Researcher: The target is an N-acetyltransferase from an Actinomycetes bacterium, possibly just one domain of it. The site spans several strands, nearby loops and the start of a helix.

Target: MTQAEQVQHVPERSRFELACTGGPAVLTYVRTGDRVVLDHTLVPAACEGQGLGSALARAALTWASQEGLVVVPQCWFVRGWIERHHGEIALTTA

Starting nanobody: QVQLQESGGGLVQAGGSLRLSCTVSGRTVDHSLMGWFRQAAGKGREFVAAMLWRYDIPYHTDSVKGRFTISKDSAKNTMYLQMNSLKPEDTAVYYCAHSSSSSASTGEGFFDNWGQGTQVTVSS

Predicted complex (target, then binder):
């Protein structure tokens, strides 16, 4: 079972979540029409070093690609993820 | 520069309650993680609670979950820590902290602005 399969998309709260002790690891966004700003990634200290940030980024970017959204990677973690995984997901970025 | 001002500390009997406040000035905290840490005498600072401000996502350390509640008043740019069922081991200086990073954690090193602290003393 991959961590990406455990990521929950909570569109009514504009975020992707993974379970973690003390509160969820999250990637949050703001969607306006066909644009999505990926603005925050938070991984609680108790869950650091387990690849949760990467799993969140992959899930969010895969979703944005499938929806045909223009991604604004405002979060520096997401920007770095895109660079490190160049070409893995078909993205339109702004 | 973000400036943080704590208030609401004091002396209280075990089982009692206090509400700490942290007023933030100098910048908007809309895209911020705001936190509470505490430091008992002779110990390091430890995480208590935090909130990812814009999204109202709260975080608590296990020892305070169910007893402490973090909240905010956006109009007053103020974060609160409601502390119920206080125990002597909750005695500490409580610090308000702020992180503006778009990639954050609840670890002390992710917070780059700190208040001066407010003393909470819980007597048995």
């Amino acid at each position: 079972m991959t961590q990406a399969e455990q990521v929950q998309h909570v569109p009514e709260r504009s975020r992707f979540e993974l379970a973690c002790t003390g509160g969820p690891a999250v990637l949050t966004y703001v969607r306006t029409g066909d644009r999505v700003v990926l603005d925050h990634t938070l991984v609680p200290a108790a869950c650091e070093g387990q690849g949760l940030g990467s799993a969140l980024a992959r899930a969010a970017l895969t979703w944005a690609s499938q929806e045909g959204l223009v991604v604004v990677p405002q979060c520096w973690f997401v920007r770095g993820w895109i660079e490190r995984h160049h070409g893995e997901i078909a993205l339109t970025t702004a | 520069q973000v400036q943080l001002q704590e208030s609401g500390g004091g002396l209280v009997q075990a089982g009692g309650s206090l509400r700490l406040s942290c007023t933030v000035s100098g910048r908007t905290v809309d895209h911020s993680l705001m936190g509470w840490f505490r430091q008992a005498a002779g110990k390091g600072r430890e995480f208590v609670a935090a909130m990812l401000w814009r999204y109202d996502i709260p975080y608590h350390t296990d020892s305070v979950k169910g007893r402490f509640t973090i909240s905010k008043d956006s109009a007053k740019n103020t974060m609160y820590l409601q502390m119920n069922s206080l125990k002597p081991e909750d005695t500490a200086v409580y610090y308000c902290a702020h992180s503006s990073s778009s990639s954050a954690s609840t670890g002390e090193g992710f917070f780059d602005n700190w208040g001066q602290g407010t003393q909470v003393t819980v007597s048995s």

Modeller: Numbering is sequential along each chain, not an antibody scheme. Every structure and binding effect here is computed, not measured. Each variant is compared with the incumbent, the best design so far.

Researcher: What do the nanobody replacements R54→Y in CDR2 and G107→I in CDR3 do?

Modeller: They are expected to hurt badly. R54 grazes target V30 and D39, and G107 grazes target A45. The variant has no reliable placement, so its contacts are unknown. Lost charge or added loop bulk could be responsible.

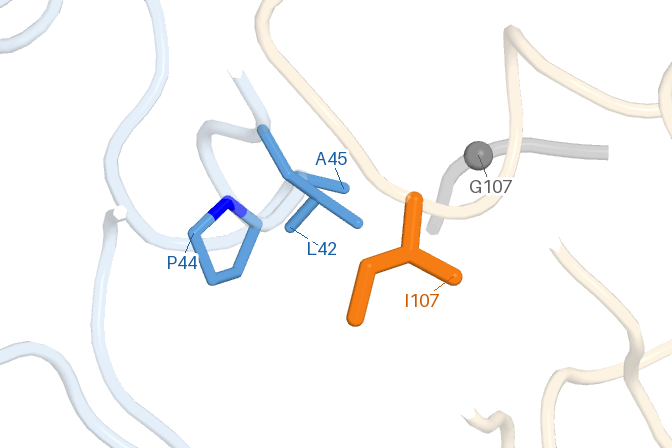
G107→I overlaid on the earlier pose near L42, P44 and A45, with old side chains gray, new ones orange and target residues blue. In every panel, a dashed line is a polar contact in that particular model; a bond that most other predictions lack is treated as absent in the text.

Researcher: And T106→Y with G107→S, both in CDR3?

Modeller: This pair is also expected to hurt greatly. T106 hydrogen-bonds to the backbone of target A45, which a long tyrosine might struggle to do, but no dependable complex emerges to check.

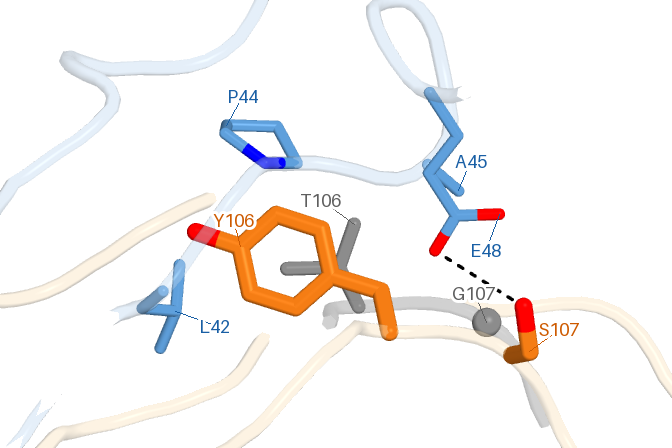
T106→Y and G107→S with target L42, P44, A45 and E48.

Researcher: How about L33→I in CDR1 and Y59→F in CDR2?

Modeller: Expect them to hurt severely. L33 rests against target L42, while Y59 lies across target G23, P24, L42 and P44 and hydrogen-bonds to P24's backbone. Phenylalanine lacks the hydroxyl, a plausible cost, though the variant's placement is uncertain.

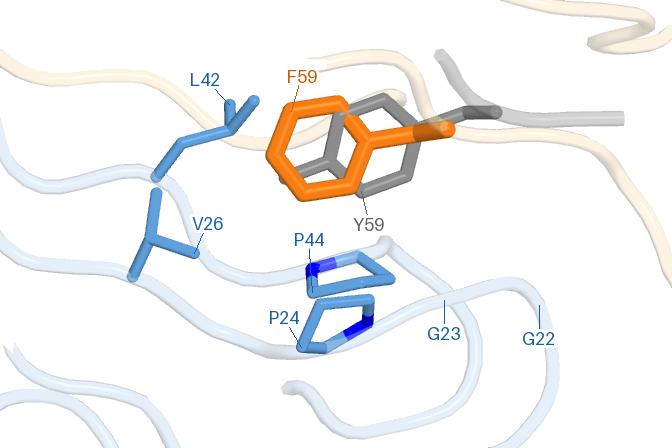
Y59→F with target G23, P24, L42 and P44.

Researcher: What about Y55→W in CDR2 with S103→N in CDR3?

Modeller: That is expected to hurt. W55 keeps tyrosine's contacts with target T28 and D39 and reaches H40, but loses the hydrogen bond to D39. Residue 103 shifts from target W76 to F77, and the nanobody's L52 leaves H40. The extra ring apparently does not repay these losses.

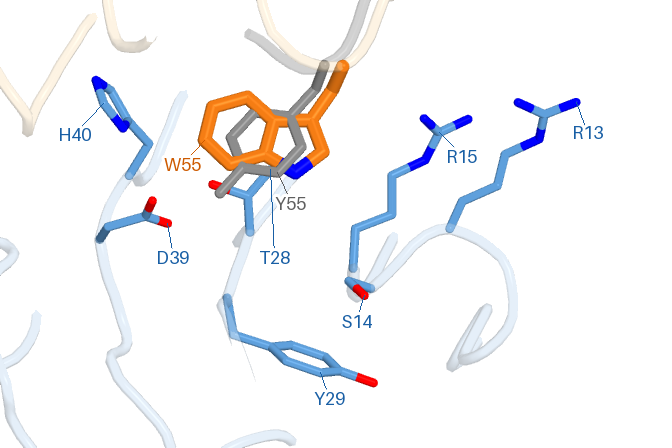
Y55→W with target T28, D39 and H40.

Researcher: L33→V, together with P58→E in CDR2?

Modeller: These are expected to help, and the variant becomes the incumbent. The smaller V33 still meets target L42. E58 brushes target G22 and G23, as proline does, and also P24. Nanobody T106 gains contact with target P44, perhaps reflecting a closer fit, but neither replacement can be credited alone.

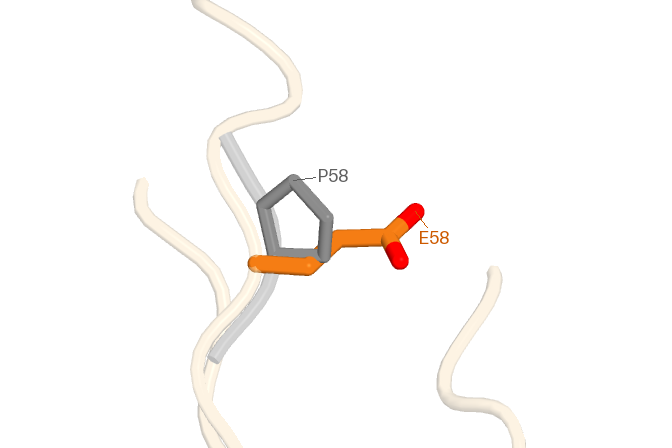
P58→E, with no target residue close enough to draw.

Researcher: Suppose CDR3 takes S103→Y and T106→Y?

Modeller: They are expected to hurt a great deal. S103 sits against target W76, and T106 engages target P44 and A45. With two rings there, no trustworthy arrangement appears, possibly because of crowding.

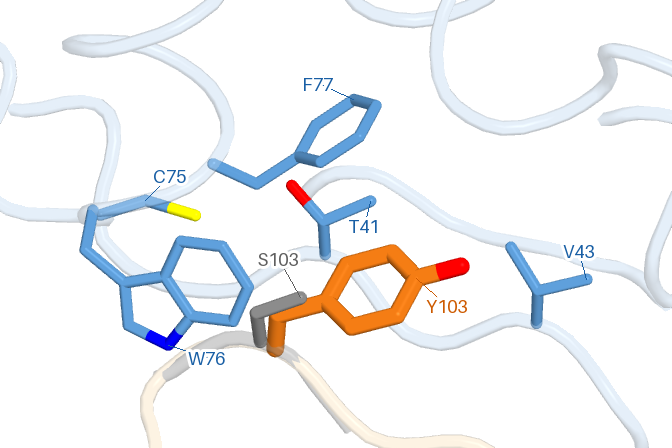
S103→Y with target T41, W76 and F77.

Researcher: What follows from Y55→I, Y59→L, S102→G and T106→Y?

Modeller: The set is expected to hurt heavily and cannot be placed with confidence. It removes both CDR2 tyrosines' rings and hydroxyls, alters T106, and strips S102 of a side chain that touches target C75 and bonds to W76's backbone. Any of these could matter.

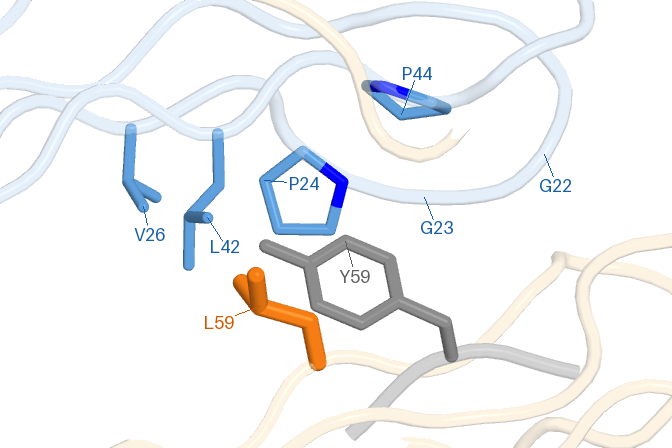
Y59→L with target G23, P24, L42 and P44.

Researcher: And S103→T with T106→I?

Modeller: Expect these to hurt substantially. T103 moves from target W76 to F77. I106, lacking a hydroxyl, gives up target P44 and the A45 bond and merely skims V43. Despite new contacts from L52 and S105, nanobody H31, Y59 and D62 lose interactions with target H40, L42 and T21 respectively, suggesting the disturbance spreads.

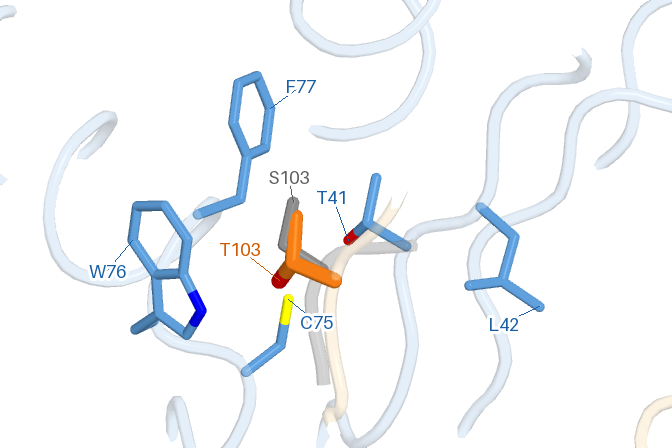
S103→T with target C75, W76 and F77.

Researcher: What of L52→A, Y59→L, S101→L and S105→I?

Modeller: They are expected to hurt sharply, with no credible complex. In CDR3, S101 hydrogen-bonds to target W76, and S105 to target E48 and V43's backbone. Hydrocarbon side chains cannot do that, and the smaller CDR2 residues probably cover less of the target.

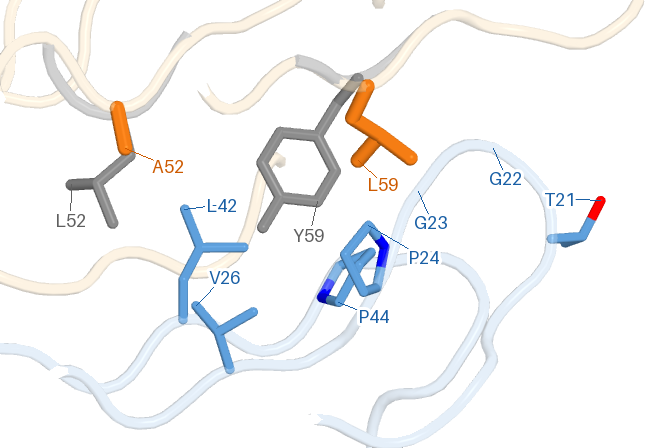
Y59→L and L52→A overlaid on the earlier pose near target P24, V26 and L42.

Researcher: Y59→N, S103→R, S105→T and G107→I?

Modeller: This combination is expected to hurt badly. Y59's broad contact surface shrinks, while three small CDR3 residues near target W76, E48 and A45 grow. The variant's position is unresolved, so the cause is too.

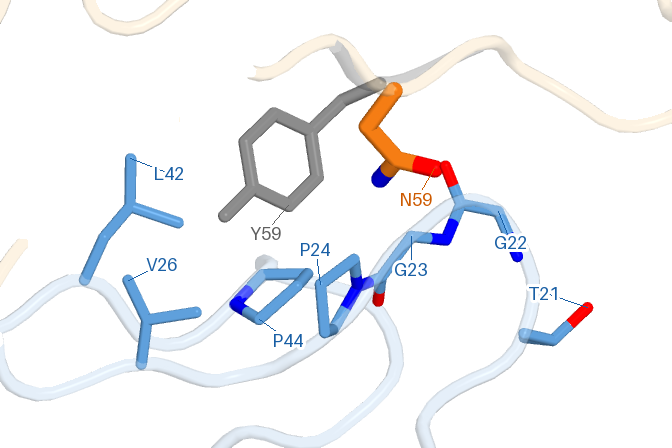
Y59→N overlaid on the earlier pose near target P24, L42 and P44.

Researcher: How do V33→E and I57→L fare?

Modeller: They are expected to hurt. E33 still touches target L42, but puts a charge against a nonpolar surface. In CDR2, L57 keeps isoleucine's contacts with target R15 and V26 but loses P24. Nanobody L52 also trades H40 for L42, and D62 loses its T21 bond.

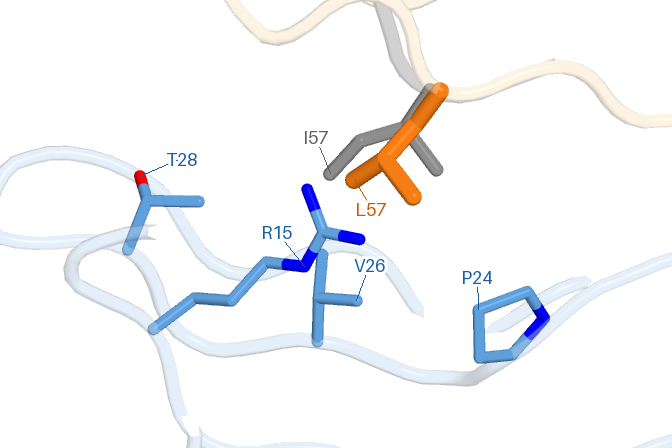
I57→L with target R15, P24 and V26.

Researcher: What about V29→L in CDR1 and D56→E in CDR2?

Modeller: The pair is expected to help and joins the incumbent. Neither position touches the target consistently, before or after, so the contacts offer no explanation.

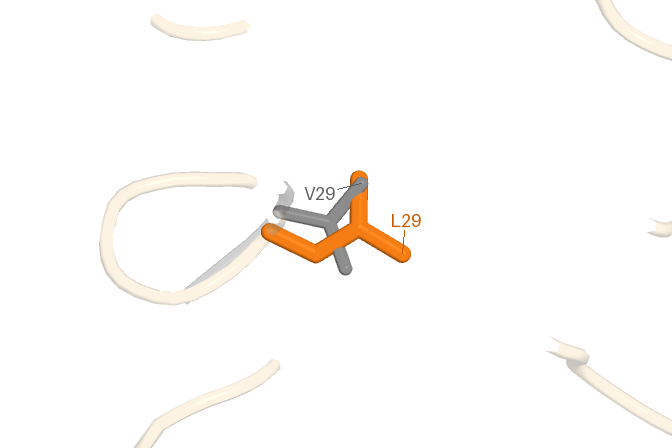
V29→L, with no target residue close enough to draw.

Researcher: And E58→F, Y59→H, S101→N and S105→G?

Modeller: These are expected to hurt greatly, leaving no reliable placement. E58 only brushes the target, but the other replacements alter residues that hydrogen-bond to target P24, W76, V43 and E48, which seems the likelier cost.

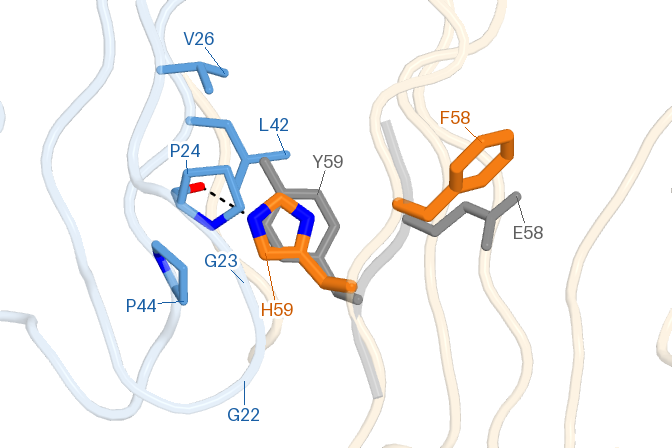
Y59→H and E58→F with target G22, G23 and P24.

Researcher: What happens with A104→G and F110→Y in CDR3?

Modeller: They are expected to make little difference, so the incumbent stays. G104 loses alanine's contact with target L42 but keeps the backbone bonds to T41 and V43, which need no side chain. Y110 turns a faint touch on target E48 into a hydrogen bond, and S105 gains one to A45. Gains and losses may cancel.

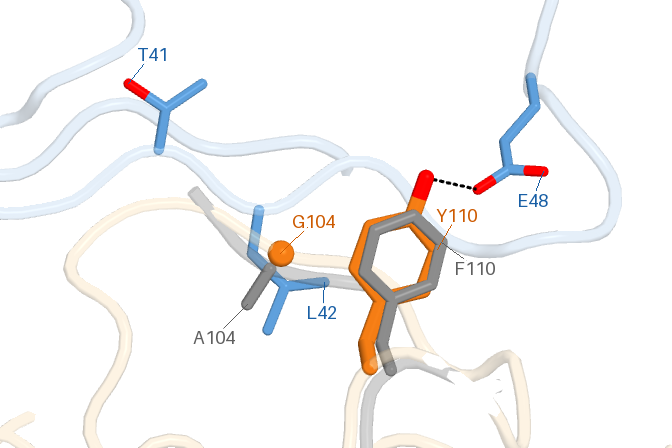
A104→G and F110→Y with target T41, L42 and E48.

Researcher: And F110→Y with G107→S?

Modeller: That is expected neither to help nor to hurt, and is not kept. S107 hydrogen-bonds to target E48, where glycine only grazes A45, and S105 again bonds to A45. Y110, like phenylalanine, just skims E48. Serine's tolerance here points to Y106 as the problem in the earlier pairing, although the background differs.

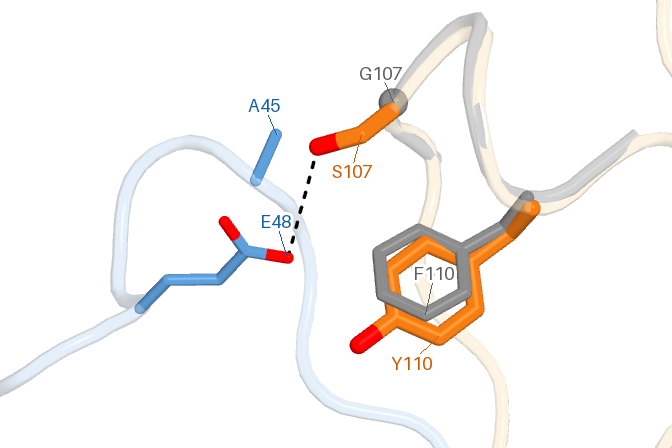
G107→S and F110→Y with target A45 and E48.

Researcher: What about H31→D, S99→T, A104→G and G107→S?

Modeller: Together they are expected to help, giving a new incumbent. In CDR1, D31 loses histidine's packing and backbone bond with target H40, but S101's backbone now bonds there. T99, like serine, makes no lasting contact. G104 leaves L42 but keeps its backbone bonds, S107 bonds to E48, and S103 gains a bond to T41's backbone. S105 loses its V43 bond but settles against E48, and T106 leaves P44. The reorganized CDR3 bonding may explain the gain, though no replacement is isolated.

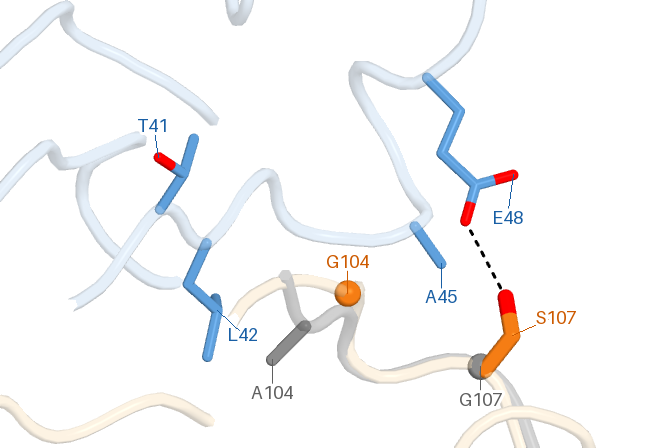
A104→G and G107→S with target T41, L42, A45 and E48.

Researcher: S103→H with T106→R?

Modeller: Expect them to hurt severely. The original residues bond to the backbone of target T41 and A45. Longer side chains may not fit so close, but there is no dependable structure to confirm it.

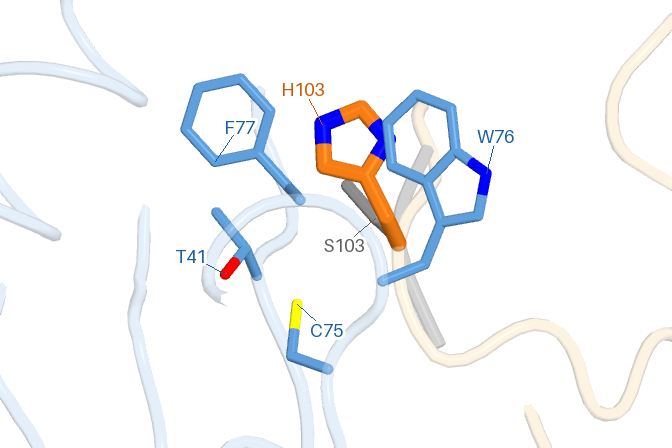
S103→H with target T41, W76 and F77.

Researcher: How about D31→L, Y59→F, S103→F and G104→D?

Modeller: They are expected to hurt greatly. L31 gains contact with target D39 and a backbone bond to H40, F103 spreads over T41, W76 and F77, and D104 adds an H40 bond and touches L42. Yet F59 and F103 lose their hydrogen bonds to the backbone of P24 and T41. Those losses, or aspartate's charge beside L42, may outweigh the added contact.

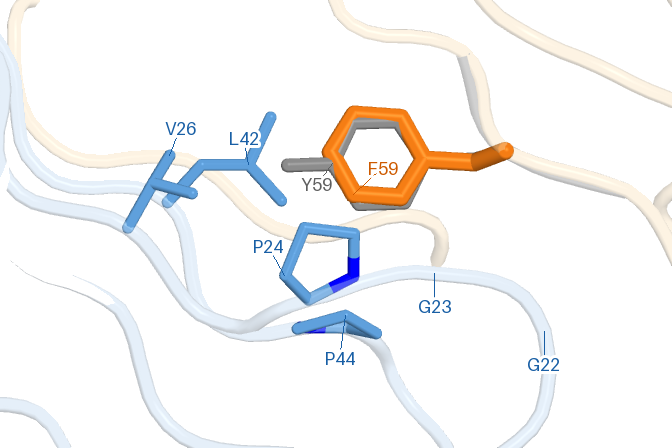
Y59→F with target G23, P24, L42 and P44.

Researcher: And L52→V with S101→G?

Modeller: This is expected to hurt. The shorter V52 only skims target H40 and L42, where leucine rests on H40. G101 loses the bonds to H40 and W76. Nanobody R54's salt bridge with D39 and S103's bond to T41 also disappear, suggesting that both original side chains may support their neighbors.

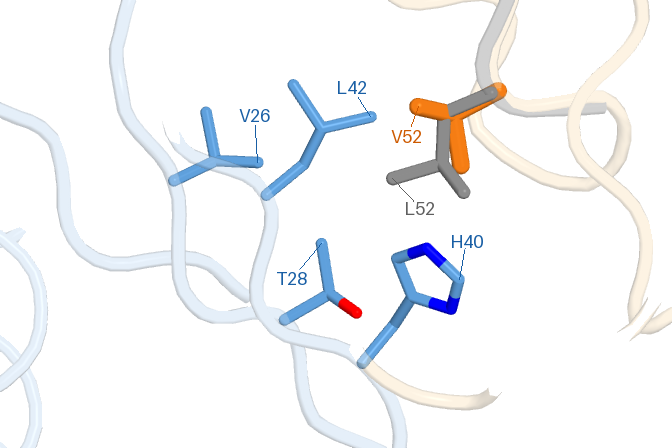
L52→V with target V26, H40 and L42.

Researcher: Which design comes out best?

Modeller: The one carrying V29→L, H31→D, L33→V, D56→E, P58→E, S99→T, A104→G and G107→S. Its interface is modelled confidently, and it is expected to bind far better than the start.

Final nanobody: QVQLQESGGGLVQAGGSLRLSCTVSGRTLDDSVMGWFRQAAGKGREFVAAMLWRYEIEYHTDSVKGRFTISKDSAKNTMYLQMNSLKPEDTAVYYCAHTSSSSGSTSEGFFDNWGQGTQVTVSS

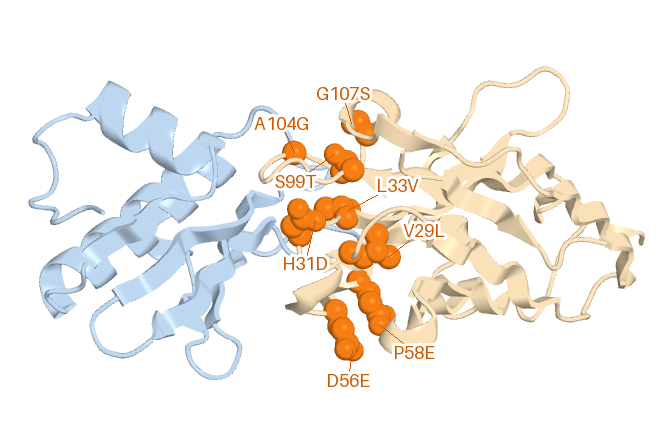
The final complex, with the target pale blue, the nanobody pale orange and changed side chains as orange spheres.

Researcher: What does this target want from a binder?

Modeller: The predictions favor small, mostly hydroxyl-bearing residues at CDR3 positions 101 to 107. They bond to the target backbone at H40, T41, V43 and A45, and to W76 and E48, with glycine or alanine fitting at 104.

Elsewhere they favor nonpolar V33, L52 and I57 against target L42, H40 and P24 respectively. Tyrosines at 55 and 59 combine packing with hydrogen bonds to target D39 and P24. R54 pairs with D39, while framework H60 and D62 bond to target G22 and T21.

The predictions argue against bulk at 103 and 106, charge at 33, and removing the hydroxyls at 55, 59, 101 or 105. Since every variant combines replacements, these preferences for individual positions remain inferences.